# Fitting a nanobody to an actinomycete polyketide cyclase / dehydrase

A surface that mixes oily and charged side chains poses a double problem: a binder must cover the nonpolar patches without stranding the charges beside them. This site lay on an Actinomycetes protein annotated as polyketide cyclase / dehydrase and lipid transport, whose helices, strands and loops placed tryptophans, tyrosines and leucines among arginines and aspartates. The structures and binding effects here, however plausible, are predictions and were never measured.

Target sequence: MRLLFEVTGVVHAPLEDVRARMFADVGESGSHRLVDRDQGVIAYWGDWWYRGEDSLHPHPEGALVRHRVYNIARQGNWAPYLANKLFLGYRARLEASMRERVRQLEG

Starting nanobody: QVQLQESGGGLVQAGGSLRLSCAASGRTSSIDAIGWFRQAPGKEREFVATVAVSSGAIVYADFVKGRFTLSRDNAKNMVYLQMNSLKPEDTAVYYCGAMVLRNTRGIIRPKMYWGQGTQVTVSS

Predicted structure:
Amino acid sequence: MRLLFEVTGVVHAPLEDVRARMFADVGESGSHRLVDRDQGVIAYWGDWWYRGEDSLHPHPEGALVRHRVYNIARQGNWAPYLANKLFLGYRARLEASMRERVRQLEG
Amino acid sequence: QVQLQESGGGLVQAGGSLRLSCAASGRTSSIDAIGWFRQAPGKEREFVATVAVSSGAIVYADFVKGRFTLSRDNAKNMVYLQMNSLKPEDTAVYYCGAMVLRNTRGIIRPKMYWGQGTQVTVSS
């Protein structure tokens, strides 16, 4: 499993409030999903290369939310290249998405 | 939604050729990448060849080594895989796969759509 992208955001709210909001509407673990409320992790993966992980961490100013995108393809050396060709501006879109998630998690 | 239907598989002797076809239907304008994958019994599905729709860039798996050629007919929503110099190791079910980028509540996730597959059997 190879890390492709990582974005983070600091949420200025108590960690346990952020945990409650982050996990309020998620389902349970399933065939393409892992939900671990105690460890503060939500993961989703597709049928080919994609795995996305959200994780929650303590931070002096509140909580830190981290989103990671992994390549899980067995033929993985080409996947970062293909991802960049298929997903022009993908990192920038992940960063914008994280800023919006921070606002929502702060309540 | 996207629907994919493969055809063109069959039984062929080593060194022979086959041409696979994939007919795409439904919301085909939403497809960001389309191509071919294969799965032998007891093994995981593996990438064969894919084209990025917007750029036209084509990526082949290393094992292809110039033996297979991916092409498209956009007017007919068809994707083809010309397979030459076939080896017994190429025996598998070949799947057409299409990737659509989805924006779900600000999270950009690729979604894969799969055909039902077409069997390719290469005898020695």
């Amino acid at each position: 499993m190879r890390l492709l992208f990582e974005v983070t955001g600091v949420v200025h709210a108590p960690l346990e409030d952020v945990r409650a909001r982050m996990f309020a509407d998620v389902g349970e673990s399933g065939s393409h999903r892992l939900v671990d409320r105690d460890q503060g992790v939500i993961a989703y993966w597709g049928d080919w290369w994609y795995r996305g992980e959200d994780s929650l961490h303590p931070h002096p100013e509140g909580a830190l939310v981290r989103h990671r995108v992994y390549n899980i393809a067995r033929q993985g050396n080409w996947a970062p290249y293909l991802a960049n060709k298929l997903f022009l501006g993908y990192r920038a879109r992940l960063e914008a998405s994280m800023r919006e998630r921070v606002r929502q998690l702060e309540g | 939604q996207v629907q994919l239907q493969e055809s063109g598989g069959g039984l062929v002797q080593a060194g022979g050729s086959l041409r696979l076809s994939c007919a795409a239907s439904g919301r085909t304008s939403s497809i960001d990448a389309i191509g071919w994958f294969r799965q032998a019994p007891g093994k995981e599905r593996e990438f064969v060849a894919t084209v990025a729709v917007s750029s036209g860039a084509i990526v082949y798996a290393d094992f292809v080594k110039g033996r297979f050629t991916l092409s498209r007919d956009n007017a007919k929503n068809m994707v083809y895989l010309q397979m030459n110099s076939l080896k017994p190791e190429d025996t598998a079910v070949y799947y057409c796969g299409a990737m659509v980028l989805r924006n779900t509540r600000g999270i950009i996730r690729p979604k894969m759509y799969w055909g039902q597959g077409t069997q390719v059997t290469v005898s020695s």

Numbering is sequential along each chain rather than by an antibody scheme. Substitutions always refer to the binder, and target residues are identified as such. Each candidate was built from and compared with the working design, the best one up to that point.

## 1. P110F

P110, in the binder's CDR3 loop, rested against target W49 and Y50. In the P110F variant, the interaction with the target was predicted to weaken, and proline stayed. No reliable pose emerged, so contacts could not explain the loss.

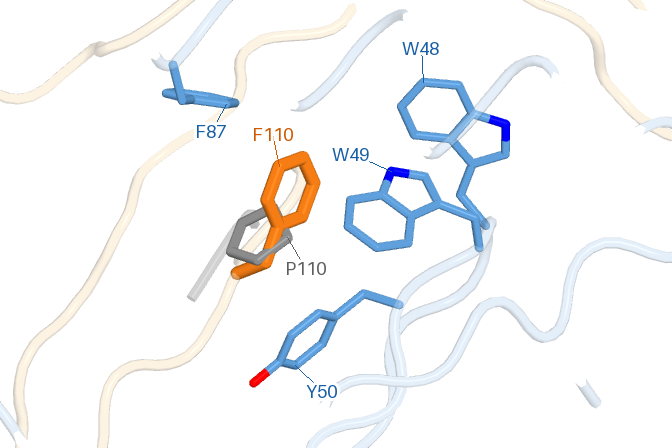
P110F near target W48, W49, Y50 and F87, with the old side chain in gray, the new one in orange and target residues in blue. These views use one predicted model apiece and draw its polar contacts as dashes; the discussion ignores those that don't recur across predictions.

## 2. L101H

L101, also in CDR3, lay against target F87. The L101H mutant looked like a step backward in predicted binding and was dropped. Its placement was uncertain, though a polar imidazole may be a poorer partner than leucine for this nonpolar spot.

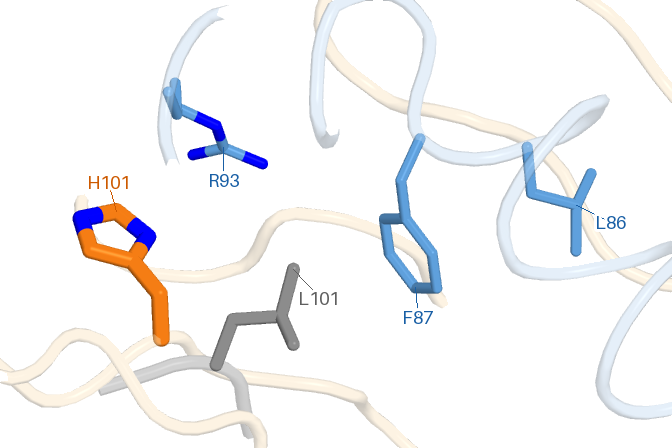
L101H near target L86, F87 and R93.

## 3. A52I/R109K

A52 in CDR2 touched target L86, while R109 in CDR3 lay along target Y44 and Y50. The computed outcome for A52I/R109K, against the working design, was a loss, and neither was kept. Without a trustworthy pose or separate variants, the added bulk could not be distinguished from the lost guanidinium as a cause.

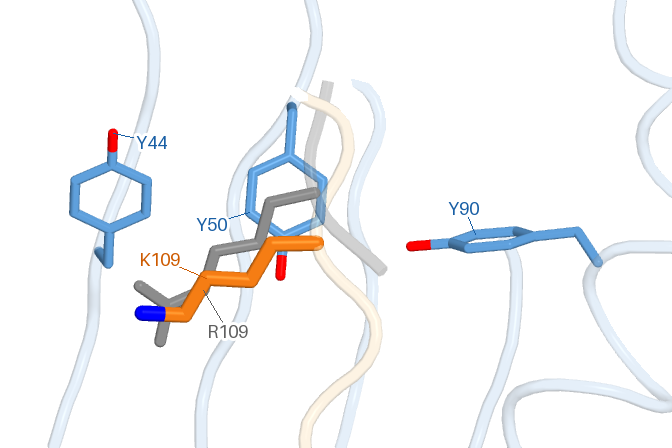
R109K beside target Y44, Y50 and Y90.

## 4. P110R

This candidate put arginine in place of the proline contacting target W49 and Y50. It was expected to bind far more weakly than the working design and was discarded. The pose was again unresolved, but burying a charge among aromatic rings could have been costly.

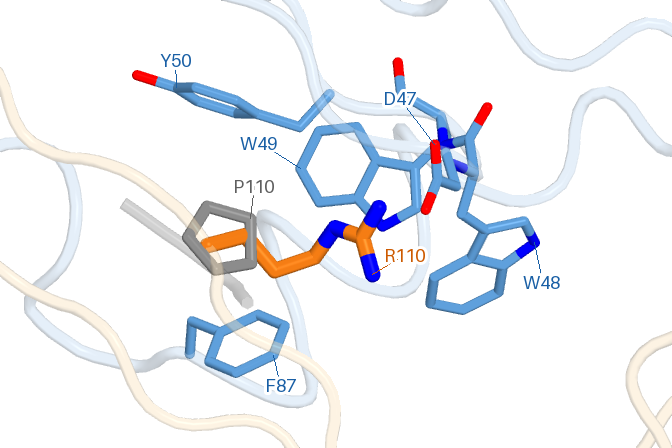
P110R near target D47, W48, W49, Y50 and F87.

## 5. D32L/A33I

In CDR1, D32 had no lasting target contact and A33 only grazed target L86. The pair's predicted affinity rose above that of the working design, and both were adopted.

I33 now packed against target L86, while L32 still found no steady partner. Binder M99 picked up target W49, and binder E44 left target R74. Isoleucine plausibly filled space that alanine could not, although its effect was not isolated.

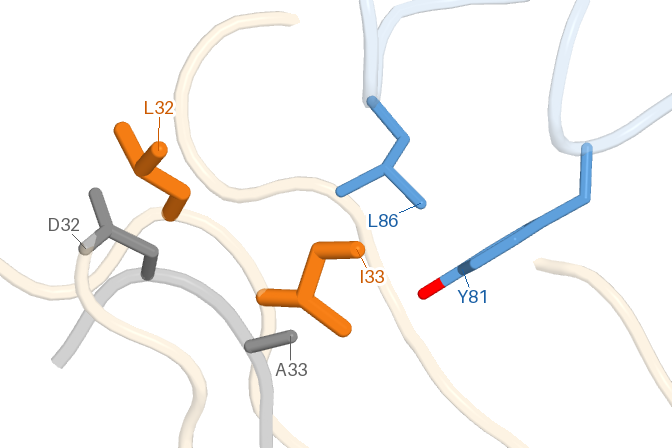
A33I and D32L near target Y81 and L86.

## 6. I108R

I108 in CDR3 hydrogen-bonded through its backbone to target Y90. Versus the working design, I108R was predicted to be the stronger binder, and it was carried forward.

The backbone bond survived, but the new charge sat near target R93, which should repel it. Elsewhere, binder T104 and R105 reached target Y44, R105 also met target V26, and binder I107 left target R101. The benefit may have come from the loop resettling rather than from arginine's own contacts.

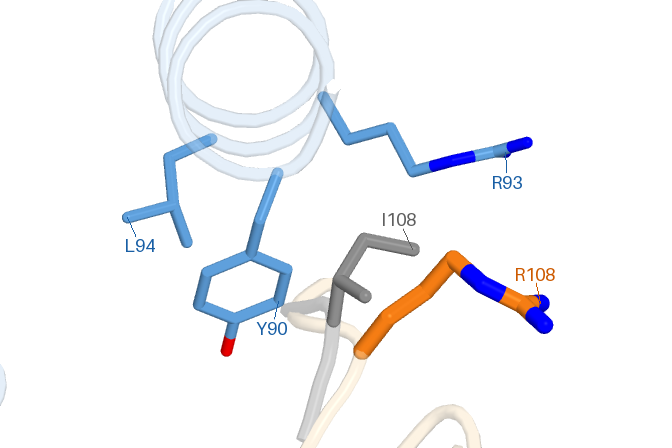
I108R beside target Y90, R93 and L94.

## 7. T50V/R105D/P110F

T50 in CDR2 brushed target W48. In CDR3, R105 touched target V26 and Y44 near the positive target R101, and P110 contacted target W49 and Y50. In the triple variant, the modelled interaction was strengthened, and all three were kept.

V50 packed against target W48. D105 hydrogen-bonded to target Y44 and, through the backbone, to target R101. F110 kept proline's partners and added target L86, F87 and Y90. Better nonpolar coverage and relief of charge repulsion were both plausible, but neither could be singled out. Notably, P110F had lost on its own in the starting background.

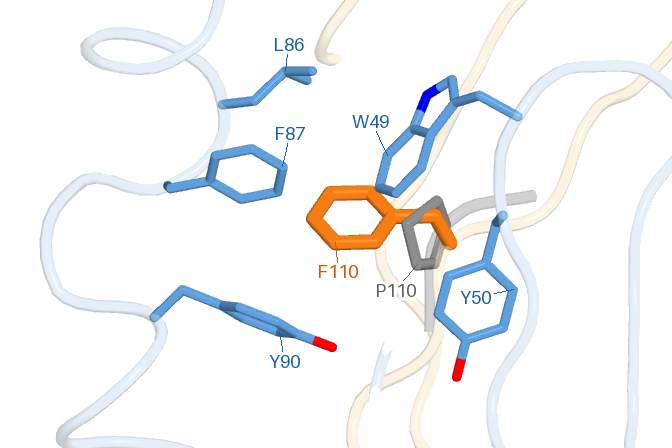
P110F among target W49, Y50, L86, F87 and Y90.

## 8. A52I/V59F/T104N

Binder A52 now touched target K85, V59 in CDR2 lay against target W78, Y81 and L82, and T104 in CDR3 met target Y44. This mutant looked like a large step backward in predicted binding and was rejected.

I52 contacted target A83 and L86 instead, F59 lost target Y81, and N104 scarcely reached target Y44. Binder S55 also parted from target K85. The bulkier residues may have displaced CDR2 along the helix, though N104 could share the blame.

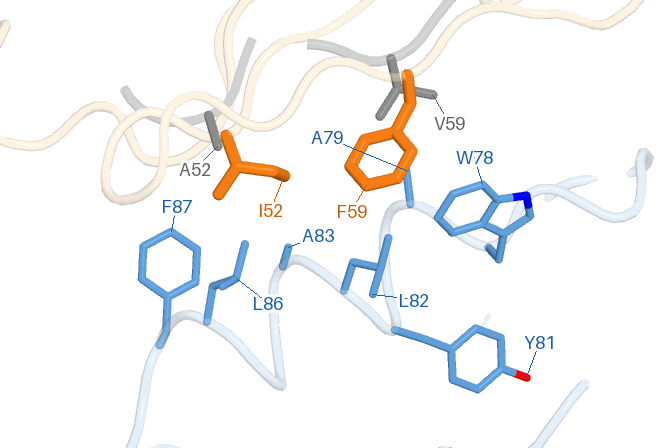
V59F and A52I near target W78, Y81, L82, A83 and L86.

## 9. R108I

R108 held its backbone bond to target Y90 and lay against the like-charged target R93. The computed outcome for restoring isoleucine was a gain, and it entered the working design.

I108 packed along target Y90, R93, L94 and S97, with its backbone now bonded to S97. Binder I107 gained target L94 and M98. Since the opposite substitution had won in candidate 6, the preference probably depended on context: after the intervening changes, the loop may have been able to seat a nonpolar residue against this helix.

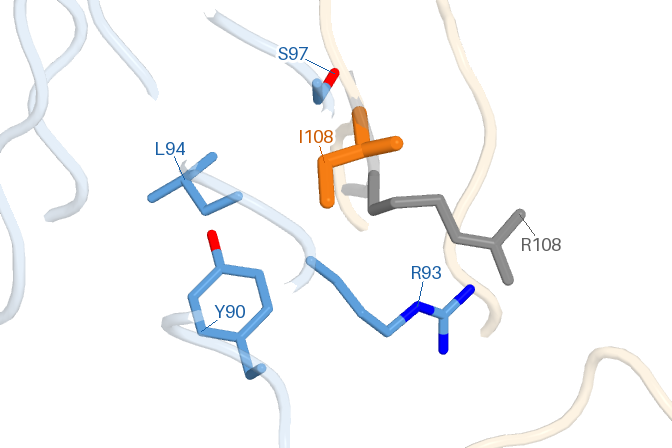
R108I beside target Y90, R93, L94 and S97.

## 10. G106R

G106 in CDR3 made only glancing contact with target S97 and R101. The G106R variant was expected to bind more weakly than the working design, so glycine remained.

R106 reached target V26 but brought positive charge near target R101. Binder D105 lost target V26, I107 lost target L94, and L101 lost target Y90. The new side chain apparently made its contact at its neighbors' expense.

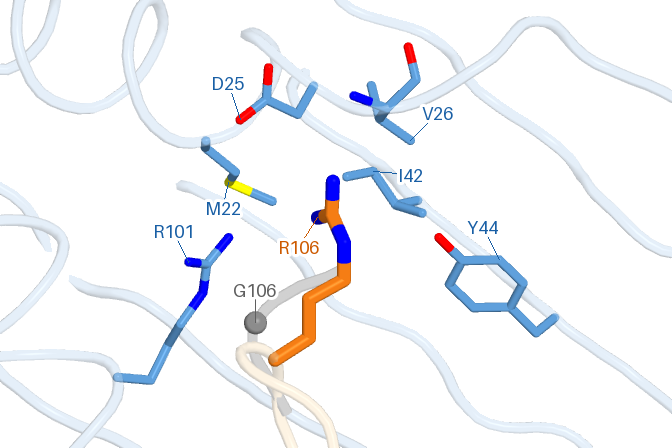
G106R near target V26, I42, Y44 and R101.

## 11. F110P

F110 sat among target W49, Y50, F87 and Y90. With proline restored, predicted affinity stayed about level with the working design, which kept phenylalanine.

P110 retained those partners except target F87. The large ring seemed dispensable in this background, suggesting that the other substitutions in candidate 7 had contributed to that gain.

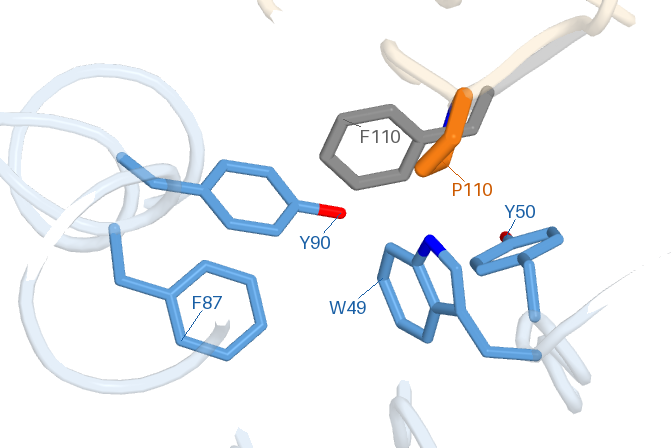
F110P among target W49, Y50, F87 and Y90.

## 12. G106L

Leucine replaced the glycine skimming target S97 and R101. Versus the working design, G106L was predicted to be much the weaker binder and was set aside.

L106 met target E100 and Q104 and made a backbone bond to target S97. However, binder D105 lost target V26 and its backbone bond to target R101, and I107 again lost target L94. As an uncharged residue also failed, the loop probably needed glycine's small size or conformational freedom.

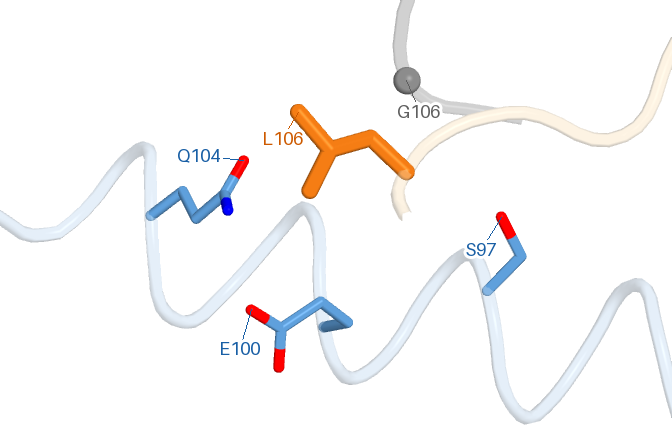
G106L near target S97, E100 and Q104, with the old binder laid onto the new pose.

## 13. M99N/G106R

M99 in CDR3 lay against target W48 and W49, while G106 lightly touched target S97 and R101. In this variant, the computed interaction was weakened, and neither substitution was retained.

N99 hydrogen-bonded to target W49 but gave up W48. R106 bonded to the backbone of target M22 and A24, yet again approached target R101, and binder D105 lost target V26. Extra hydrogen bonds did not rescue the design. Because G106R had already lost alone, the effect of M99N remained unclear.

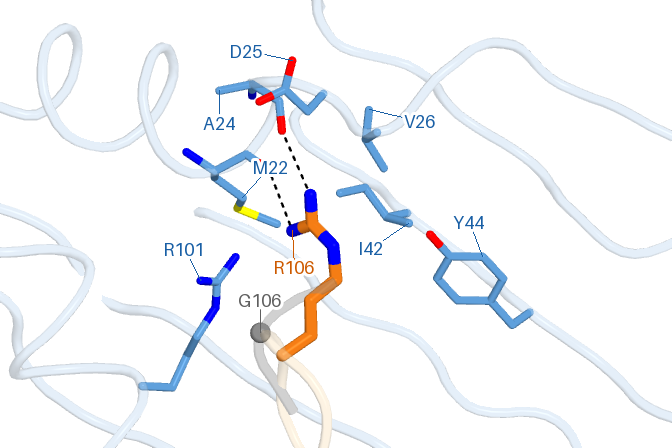
G106R near target M22, A24, V26 and R101.

## 14. K111I

K111 in CDR3 had no consistent partner on the target. The K111I mutant looked like an improvement in predicted binding and became the working design.

I111 packed against target Y44. In the framework, binder R45 and F47 formed backbone bonds to target N77, and E44 regained target R74. Replacing an unengaged charge with a nonpolar contact likely helped, perhaps by letting the whole nanobody settle more closely.

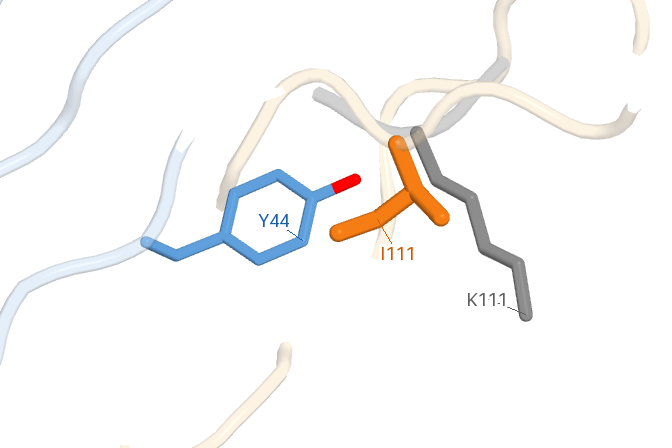
K111I beside target Y44.

## 15. I108V/F110P

I108 contacted target Y90, R93, L94 and S97, and F110 contacted target W49, Y50, F87 and Y90. The modelled outcome for shrinking both was a loss, so both larger residues stayed.

V108 let go of target Y90 and R93, and P110 kept only target W49 and Y50. Binder F47 shifted from target N77 to Q75. Leaving Y90 uncovered by either position plausibly contributed.

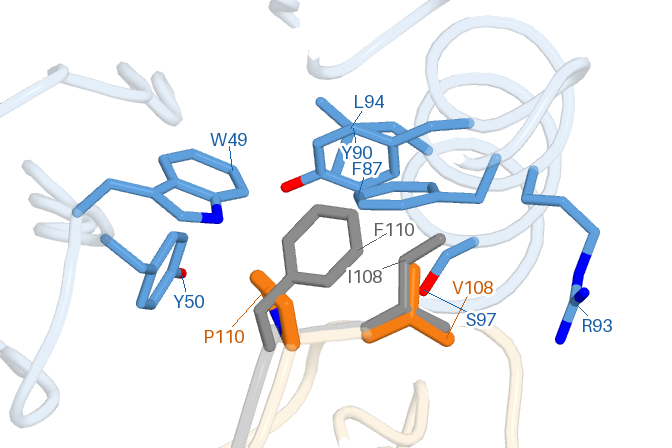
I108V and F110P near target W49, Y50, F87, Y90, R93, L94 and S97.

## 16. D105R/R109Y

By now D105 formed a salt bridge with target R33, touched target V26 and I42, and kept its backbone bond to target R101. R109 paired with target D54 and lay along target Y44 and Y50, despite the nearby target R101. The double variant was expected to bind far more weakly than the working design and was rejected.

R105 bonded only to the backbone of target D25, and Y109 retained only target Y44. Framework bonds to target N77 disappeared too. Losing both salt bridges was the likely cause, though their separate costs were unknown.

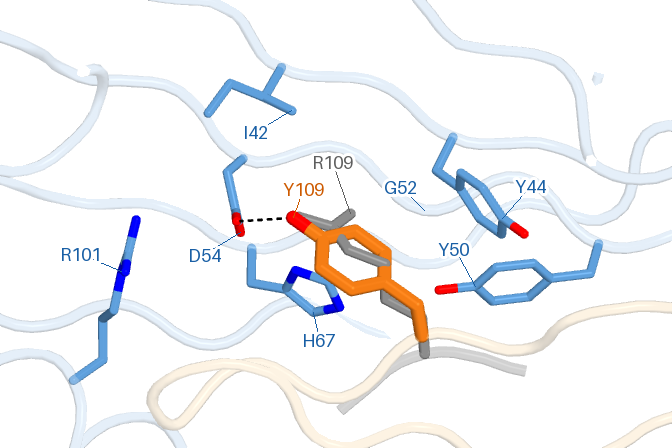
R109Y near target Y44, Y50, D54 and R101.

## 17. F110P

This candidate changed only F110, still nestled among target W49, Y50, F87 and Y90, now with I111 next door. Its predicted affinity sank below that of the working design, and phenylalanine stayed.

P110 lost target F87 and Y90, and the framework's backbone bonds to target N77 vanished. In candidate 11, proline had still reached Y90, so the ring may have mattered more in the pose adopted with I111. This loss also meant that candidate 15 could not be blamed on valine alone.

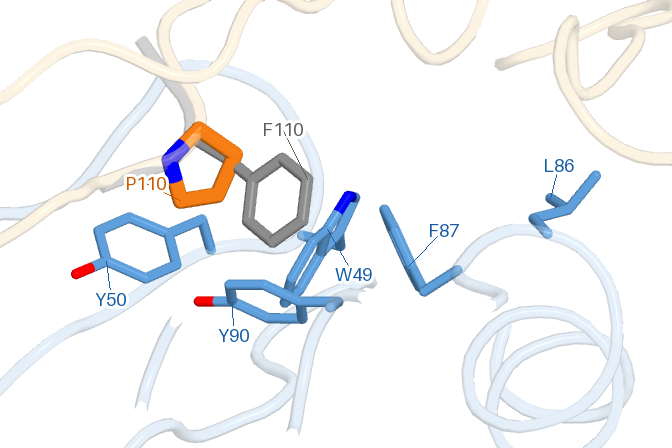
F110P near target W49, Y50, L86, F87 and Y90.

## What the target wants

The best design was candidate 14, carrying D32L/A33I/T50V/R105D/P110F/K111I. It was predicted to bind far better than the start, with a confidently modelled interface.

Final nanobody: QVQLQESGGGLVQAGGSLRLSCAASGRTSSILIIGWFRQAPGKEREFVAVVAVSSGAIVYADFVKGRFTLSRDNAKNMVYLQMNSLKPEDTAVYYCGAMVLRNTDGIIRFIMYWGQGTQVTVSS

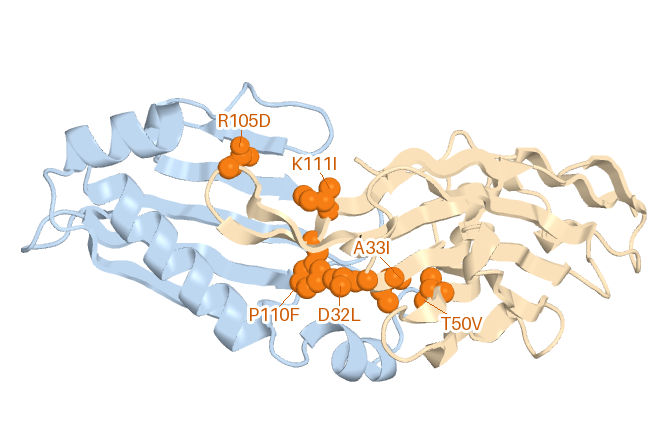
The final complex, with the target in pale blue, the binder in pale orange and side chains that differ from the start as orange spheres.

The predictions favored broad nonpolar coverage. Binder I33, F37, F47, V50 and M99 surrounded target W48, while L101, I108 and F110 converged on target Y90. Binder I107 and I108 lay along the helix at target L94, and I111 covered target Y44. The preferences for isoleucine at 108 and phenylalanine at 110 appeared only after other substitutions were in place.

The favored design also matched charges, with binder D105 opposite target R33 and R109 opposite target D54. Framework E44 and R45 paired with target R74 and D47, although these positions were never varied.

The predictions argued for keeping glycine at binder position 106 and against histidine at 101 or arginine at 110. More tentatively, since the substitutions came in groups, they discouraged extra bulk at 52 and 59 and replacing R109. Above all, they favored side chains that added contact without dislodging their neighbors.